# A nanobody against a Flavobacteriales GIY-YIG domain-containing protein

The starting design is a nanobody whose three CDR loops rest on the strands and adjoining helices of its target, a GIY-YIG domain-containing protein from Flavobacteriales.

Target: MKPGFVYIMTNKNHTTLYTGVTSNLPKRVQQHKETYYEQSFTSRYKLYILVYWESFQEIGDAIFREKQIKAGSRQKKLDLINSINPEWRDLTGDIENIMDPF

Starting design: QVQLQESGGGLVQAGGSLRLSCTTSGFTFYLFAMSWFRQAPGEEREFVGAISWNGGTTDYADSVKGRFTISRDNAKNTFYLQMNSLKTEDTAVYYCAKLIGGYVAPSESAVDYWGQGTQVTVSS

The predicted pose of the binder on its target:
């Protein structure tokens, strides 16, 4: 069985939201952070703070959920984040071992 | 199919203790936070406490802090509620709940699946 994860990334100022889906959340978040670092000298916004995630037993359910979230308004995404992470902490540390929990 | 089976409920005298268990199947238990809720007759269901996917964060309703302890055993797919110093006000049906994600969230809106419930009755 292959788990899936839906997640939301944001920039330092919390002005831009990115919704994604992956089968390996720590690796994907690291990829976002590596891309940000490589582009630190350009004028492009990079999204490197993990502010929301949901787990799924199967990746197919995560893909469906990701489409639902992307189709929703910005306010709906803010509501999701605020429901579980009202302090908008970077959640990267919370999920580092989620693929190998023991 | 997701199954949550509560056990350990029953009749106990005030000041006593009970331990509830929630045995789970049909999902990858350690990916998700788990919660206990309770409902007394004629009342709305209320949050009791929750534990994060890895056990690193717990939260409790003010009415049970210091008396109730939540724990999980991810190797056994089992989630527990230790209730000490029970009061008659703790009389309720207690529900195990699987949350949408790995976070502690005290709201019913974060619940994905509910157990059937187990009755706890505290006599004076």
């Amino acid at each position: 069985m292959k788990p899936g994860f839906v997640y939301i990334m944001t920039n330092k100022n919390h002005t831009t939201l990115y919704t994604g889906v992956t089968s390996n959340l720590p690796k994907r978040v690291q990829q976002h952070k590596e891309t940000y670092y490589e582009q630190s000298f350009t004028s492009r916004y990079k999204l490197y703070i993990l502010v929301y995630w949901e787990s799924f037993q199967e990746i197919g359910d995560a893909i469906f959920r990701e489409k639902q979230i992307k189709a929703g308004s910005r306010q709906k995404k803010l509501d999701l984040i605020n429901s579980i992470n009202p302090e908008w902490r970077d959640l990267t540390g919370d999920i580092e071992n989620i693929m190998d929990p023991f | 199919q997701v199954q949550l089976q509560e056990s350990g409920g029953g009749l106990v005298q005030a000041g006593g203790s009970l331990r509830l268990s929630c045995t789970t199947s049909g999902f990858t238990f350690y990916l998700f936070a788990m919660s206990w809720f309770r409902q007394a007759p004629g009342e709305e269901r209320e949050f009791v406490g929750a534990i994060s996917w890895n056990g690193g964060t717990t939260d409790y309703a003010d009415s049970v802090k210091g008396r109730f302890t939540i724990s999980r055993d991810n190797a056994k797919n089992t989630f527990y509620l230790q209730m000490n110093s029970l009061k008659t006000e703790d009389t309720a049906v207690y529900y195990c709940a699987k949350l949408i994600g790995g976070y502690v969230a005290p709201s019913e809106s974060a619940v994905d699946y509910w157990g059937q419930g187990t009755q706890v009755t505290v006599s004076s």

Numbering is sequential along each chain, without an antibody scheme, and residues belong to the binder unless marked as the target's. In CDR1, T28 hydrogen-bonds to target Q57, while Y30, L31 and F32 supply packing. W53 of CDR2 and Y103 of CDR3 both meet the target's own W53, and framework N74 lies against target F102.

All structures and effects here are computed, and none is confirmed by experiment. Each step alters the parent sequence, meaning the best design so far.

## The middle of CDR3 and the neighbouring loops

Problem 1. G101H adds a side chain where glycine grazes target S55. Is predicted binding diminished?

Solution. Yes, diminished. No reliable pose emerges, so crowding by the histidine ring is only a possible explanation.

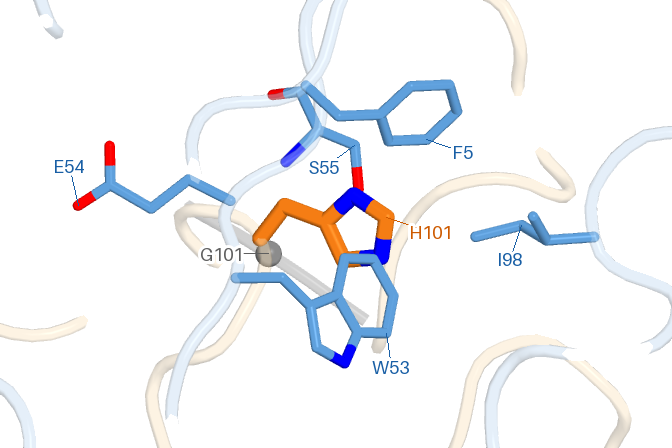
G101H overlaid on the parent's pose near target E54 and S55, with the old residue gray, the new orange and the target's residues blue. Throughout, dashed lines are the polar contacts of just the one model drawn; the text goes by what most predictions agree on, which may be fewer bonds.

Problem 2. L31 contacts target P3, F5, S55 and I98; F32 meets target S55 and F56; Y103 meets target W53 and I84. Would L31Y/F32I/Y103F be expected to outcompete the parent sequence?

Solution. No, plausibly it would lose. Its placement is uncertain, and no single replacement can be blamed.

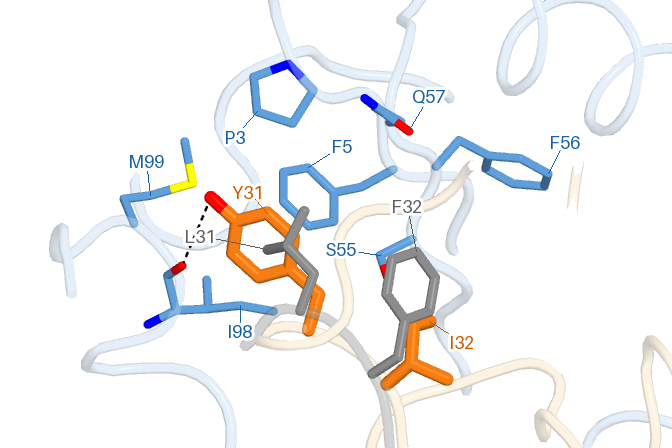
L31Y and F32I beside target F5, S55, F56 and I98.

Problem 3. Binder W53 rests on target W53 and I98, N54 skims target D94, and G102 brushes target W53 and S55. Weaker or stronger: the binder with W53Y/N54Y/G102K?

Solution. Weaker, in a prediction with no dependable pose. A smaller ring at 53 or added bulk at 54 or 102 could be responsible.

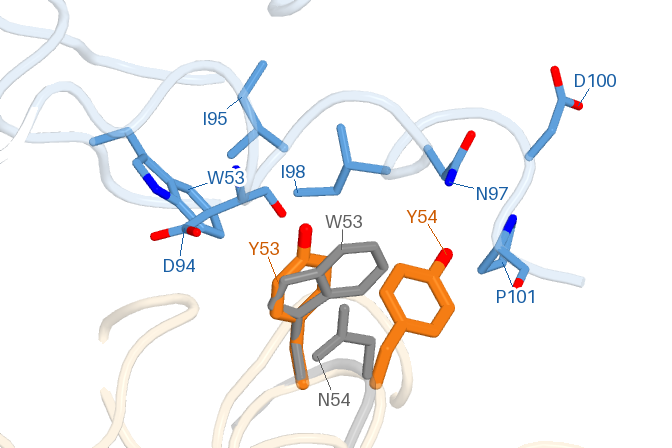
W53Y and N54Y overlaid on the parent's pose near target W53, D94 and I98.

Problem 4. G102Y alone replaces the glycine that brushes target W53 and S55. Is modelled binding diminished?

Solution. Yes. The new contacts are uncertain, but there may be too little room for a ring beside the target strand.

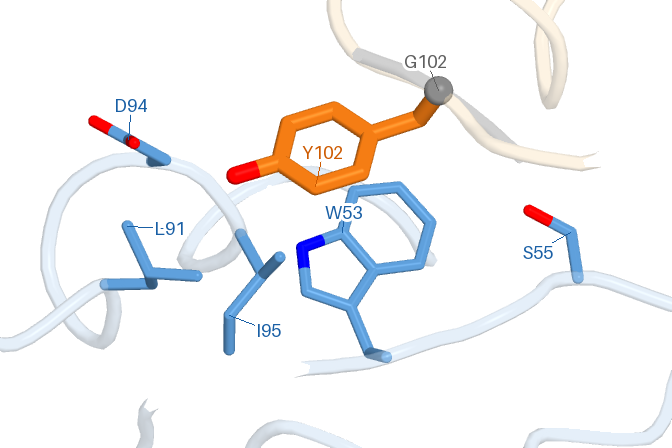
G102Y overlaid on the parent's pose near target W53, S55 and D94.

Problem 5. Y103R puts a long, positive side chain where tyrosine lies on target W53 and I84. Would it outcompete the parent sequence?

Solution. No, it is predicted to lose, and it finds no convincing placement. Arginine may fit this largely nonpolar patch poorly.

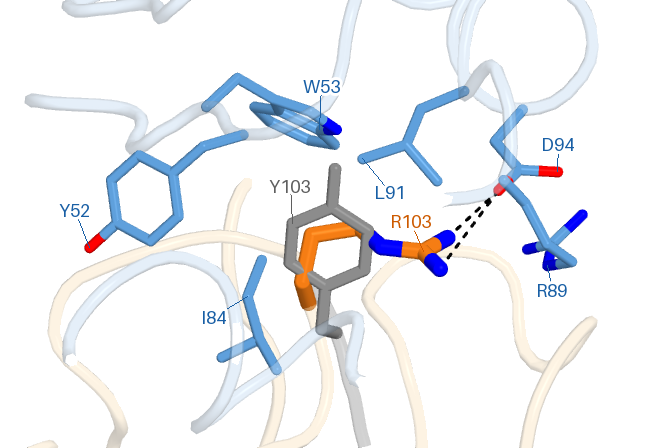
Y103R beside target W53, I84, R89 and D94.

Problem 6. Y103E offers the same target W53 and I84 a shorter, negative side chain. Is the binder weaker or stronger?

Solution. Far stronger by prediction, and this becomes the parent sequence. E103 keeps both contacts, hydrogen-bonds to target W53 and touches target D94. The bond to the indole NH probably outweighs repulsion from that aspartate.

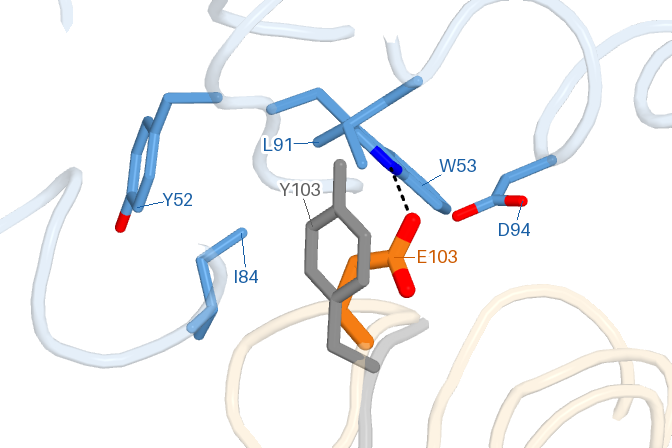
Y103E beside target W53, I84 and D94.

## Along CDR3 and across to CDR2

Problem 7. V104P replaces a valine lightly touching target S83 and I84. Is computed binding diminished?

Solution. Yes, greatly, and the pose is unresolved. Proline restricts the backbone and removes its NH, which may distort the loop beside E103.

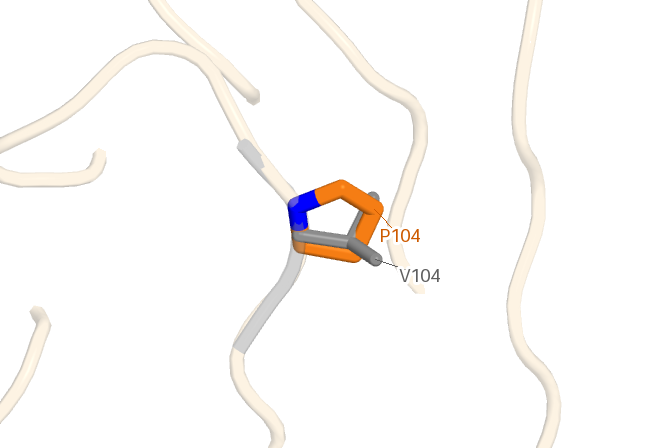
V104P overlaid on the parent's pose, with no target residue close enough to draw.

Problem 8. A110F enlarges an alanine with no consistent target contact. Would this variant outcompete the parent sequence?

Solution. Plausibly not; the predictions look evenly matched, so alanine stays. F110 reaches target Y52, L80, S83 and I84, showing that extra contact need not bring a gain.

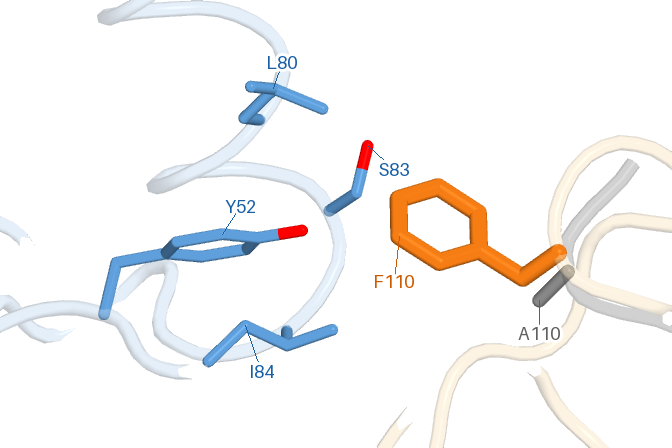
A110F beside target Y52, L80, S83 and I84.

Problem 9. G101 now grazes target E54 and S55. Weaker or stronger: the binder with G101P?

Solution. Much weaker as modelled, with no trustworthy pose. Since histidine also loses here, the position probably needs glycine's small size or backbone freedom.

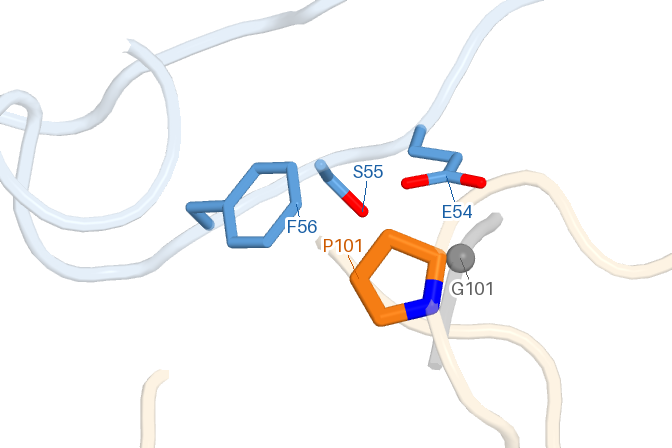
G101P overlaid on the parent's pose near target E54, S55 and F56.

Problem 10. T57 and A110 lack stable target contacts, while I100 skims target E54 and S55. Is predicted binding diminished by T57R/I100A/A110F?

Solution. No; it is enhanced, and all three carry forward. R57 sits near the like-charged target R89, A100 skims target S55, and F110 rests on target S83. G102 gains a backbone hydrogen bond to target S55, and E103 stops pressing on target D94. CDR3 may settle better, though no replacement earns individual credit, and A110F alone is neutral.

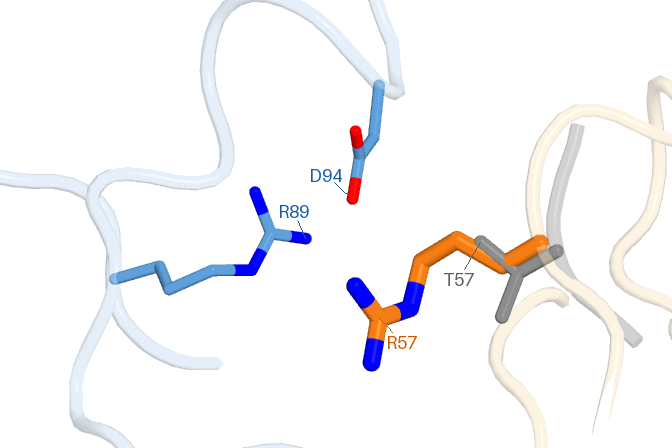
T57R beside target R89 and D94.

## CDR1 and the helix-facing side of CDR3

Problem 11. F32Y adds a hydroxyl to the ring lying on target S55 and F56. Would it outcompete the parent sequence?

Solution. No, it is expected to lose. Y32 keeps target S55 but trades target F56 for Q57. L31 gains packing against target S55 and Q57, while G102 loses its backbone bond. Accommodating the hydroxyl may shift both loops.

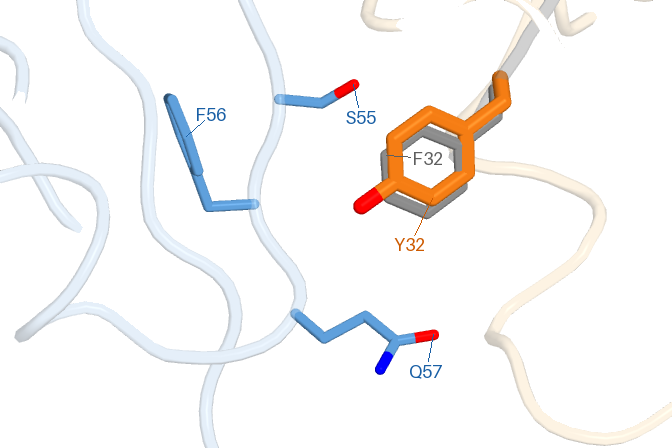
F32Y beside target S55, F56 and Q57.

Problem 12. P106 just reaches target S83. Weaker or stronger: the binder with P106R?

Solution. Stronger by prediction, and the replacement is kept. R106 makes no lasting target contact, but E103 again presses on target D94 and F110 reaches target I84. The benefit may be indirect, with the loop relaxing once proline is gone.

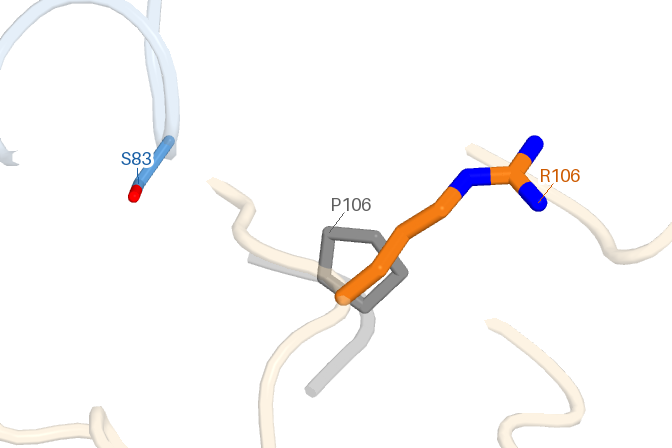
P106R with target S83.

Problem 13. E103Y restores tyrosine where glutamate hydrogen-bonds to target W53 and contacts target I84 and D94. Is modelled binding diminished?

Solution. Yes, sharply. Y103 lies against target W53, I84, L91 and D94 and hydrogen-bonds to target R89. Together with step 6, this suggests that bonding to target W53 matters more than broader packing.

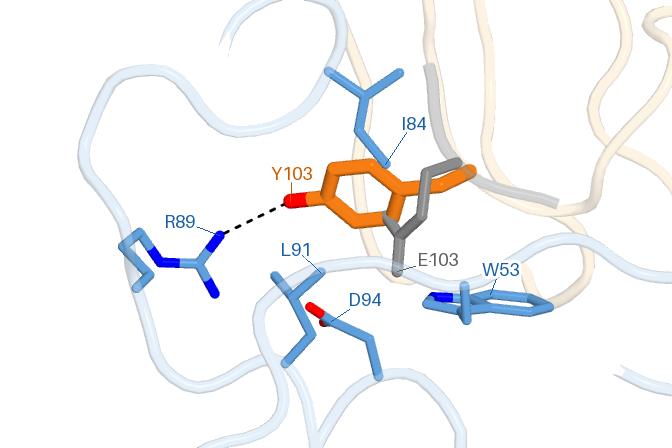
E103Y beside target W53, I84, R89, L91 and D94.

Problem 14. F27N replaces a CDR1 ring in marginal contact with target Q57. Would it outcompete the parent sequence?

Solution. No, it is predicted to lose heavily. N27 has no consistent target contact, and the backbone bonds from T28 to target Q57 and from G102 to target S55 disappear. F27 probably supports the loop's shape from within.

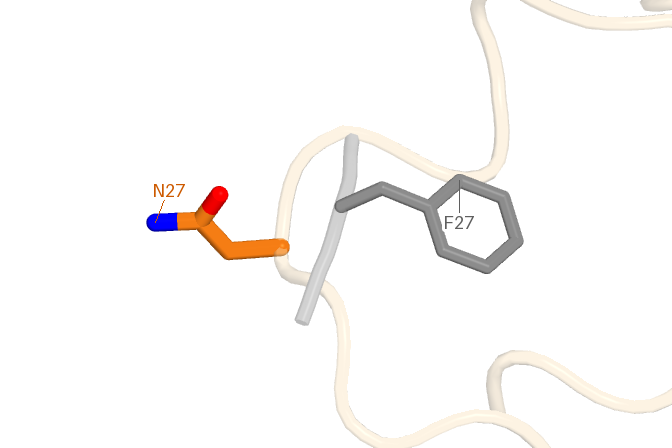
F27N with the parent overlaid on the new pose and no target residue close enough to draw.

Problem 15. F32L removes the aromatic ring resting on target S55 and F56. Is the binder weaker or stronger?

Solution. Far weaker as computed, without a reliable pose. Since tyrosine also loses, this site seems to prefer a flat, wholly nonpolar ring.

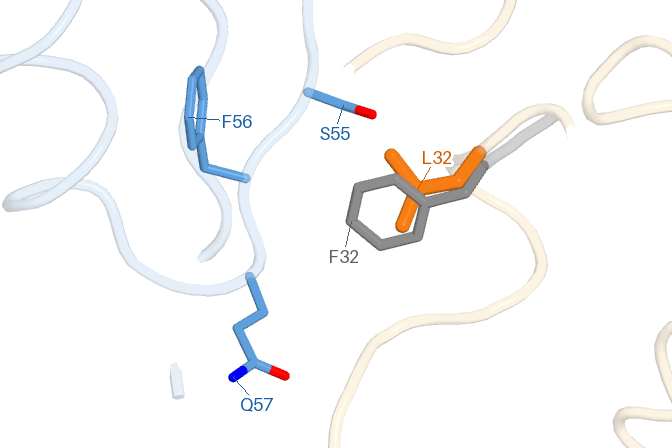
F32L beside target S55, F56 and Q57.

Problem 16. Y30E replaces a tyrosine that, in this parent sequence, only grazes target I98. Is predicted binding diminished?

Solution. Yes, greatly. The nanobody adopts a different pose, with E30 forming a salt bridge to target K76. That pairing apparently cannot make up for leaving the earlier arrangement.

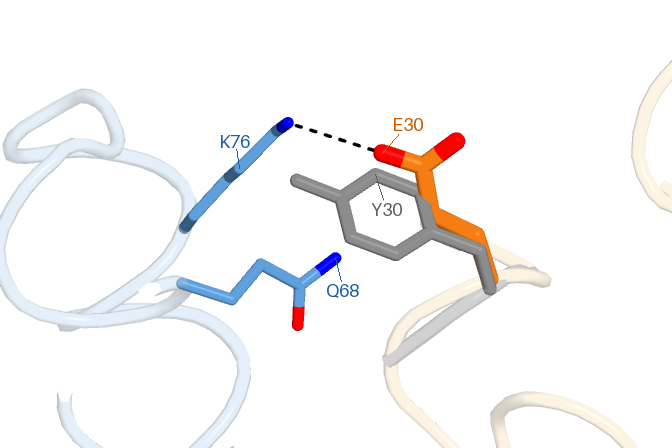
Y30E near target Q68 and K76, with the parent overlaid on the new pose.

Problem 17. A105R lengthens a CDR3 side chain that lightly touches target S83 and I84. Would it outcompete the parent sequence?

Solution. Yes, the prediction suggests it would, and it is kept. R105 hydrogen-bonds to target Y52 and S83 and lies along target Y52 and I84. E103 gives up its packing against target D94, as does F110 against target I84. Arginine's nonpolar stem and polar tip probably suit this mix of hydrophobic surface and hydroxyl groups.

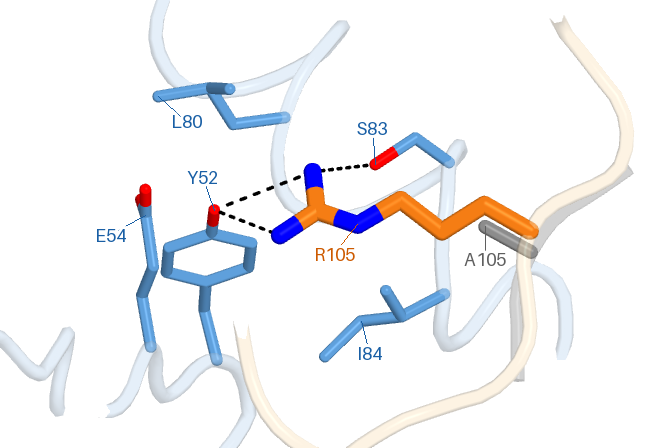
A105R beside target Y52, S83 and I84.

## The whole interface

The best design carries T57R/I100A/Y103E/A105R/P106R/A110F. Its interface is confidently modelled, and it is predicted to bind far better than the start.

Final design: QVQLQESGGGLVQAGGSLRLSCTTSGFTFYLFAMSWFRQAPGEEREFVGAISWNGGRTDYADSVKGRFTISRDNAKNTFYLQMNSLKTEDTAVYYCAKLAGGEVRRSESFVDYWGQGTQVTVSS

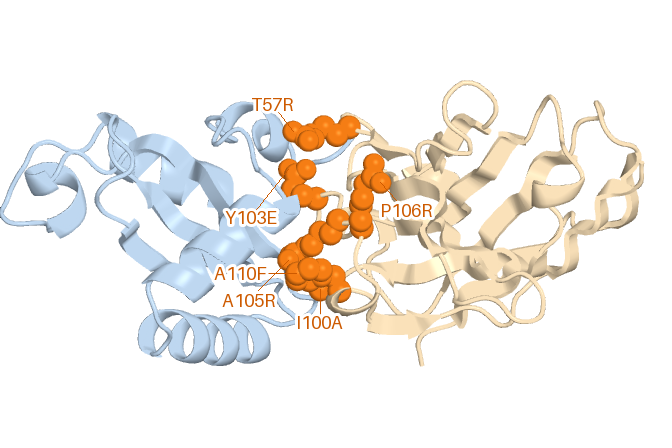
The final complex, with the target pale blue, the binder pale orange and side chains that differ from the start as orange spheres.

The predictions favor a CDR1 that keeps T28 bonded to target Q57, leucine at 31 against target F5 and I98, and phenylalanine at 32 against target F56. Aromatic residues at 27 and 30 appear to support that arrangement. In CDR2, tryptophan at 53 covers target W53, I95, N97 and I98, although it is never varied alone.

In CDR3, they favor glycines at 101 and 102, glutamate at 103 to accept a hydrogen bond from target W53, and arginine at 105 to reach target Y52 and S83. Arginine is preferred to proline at 106, while R57, A100 and F110 are supported only as a group.

They disfavor bulk at 101 or 102, proline at 101 or 104, tyrosine or arginine at 103, and swapping the CDR1 rings for smaller or more polar side chains.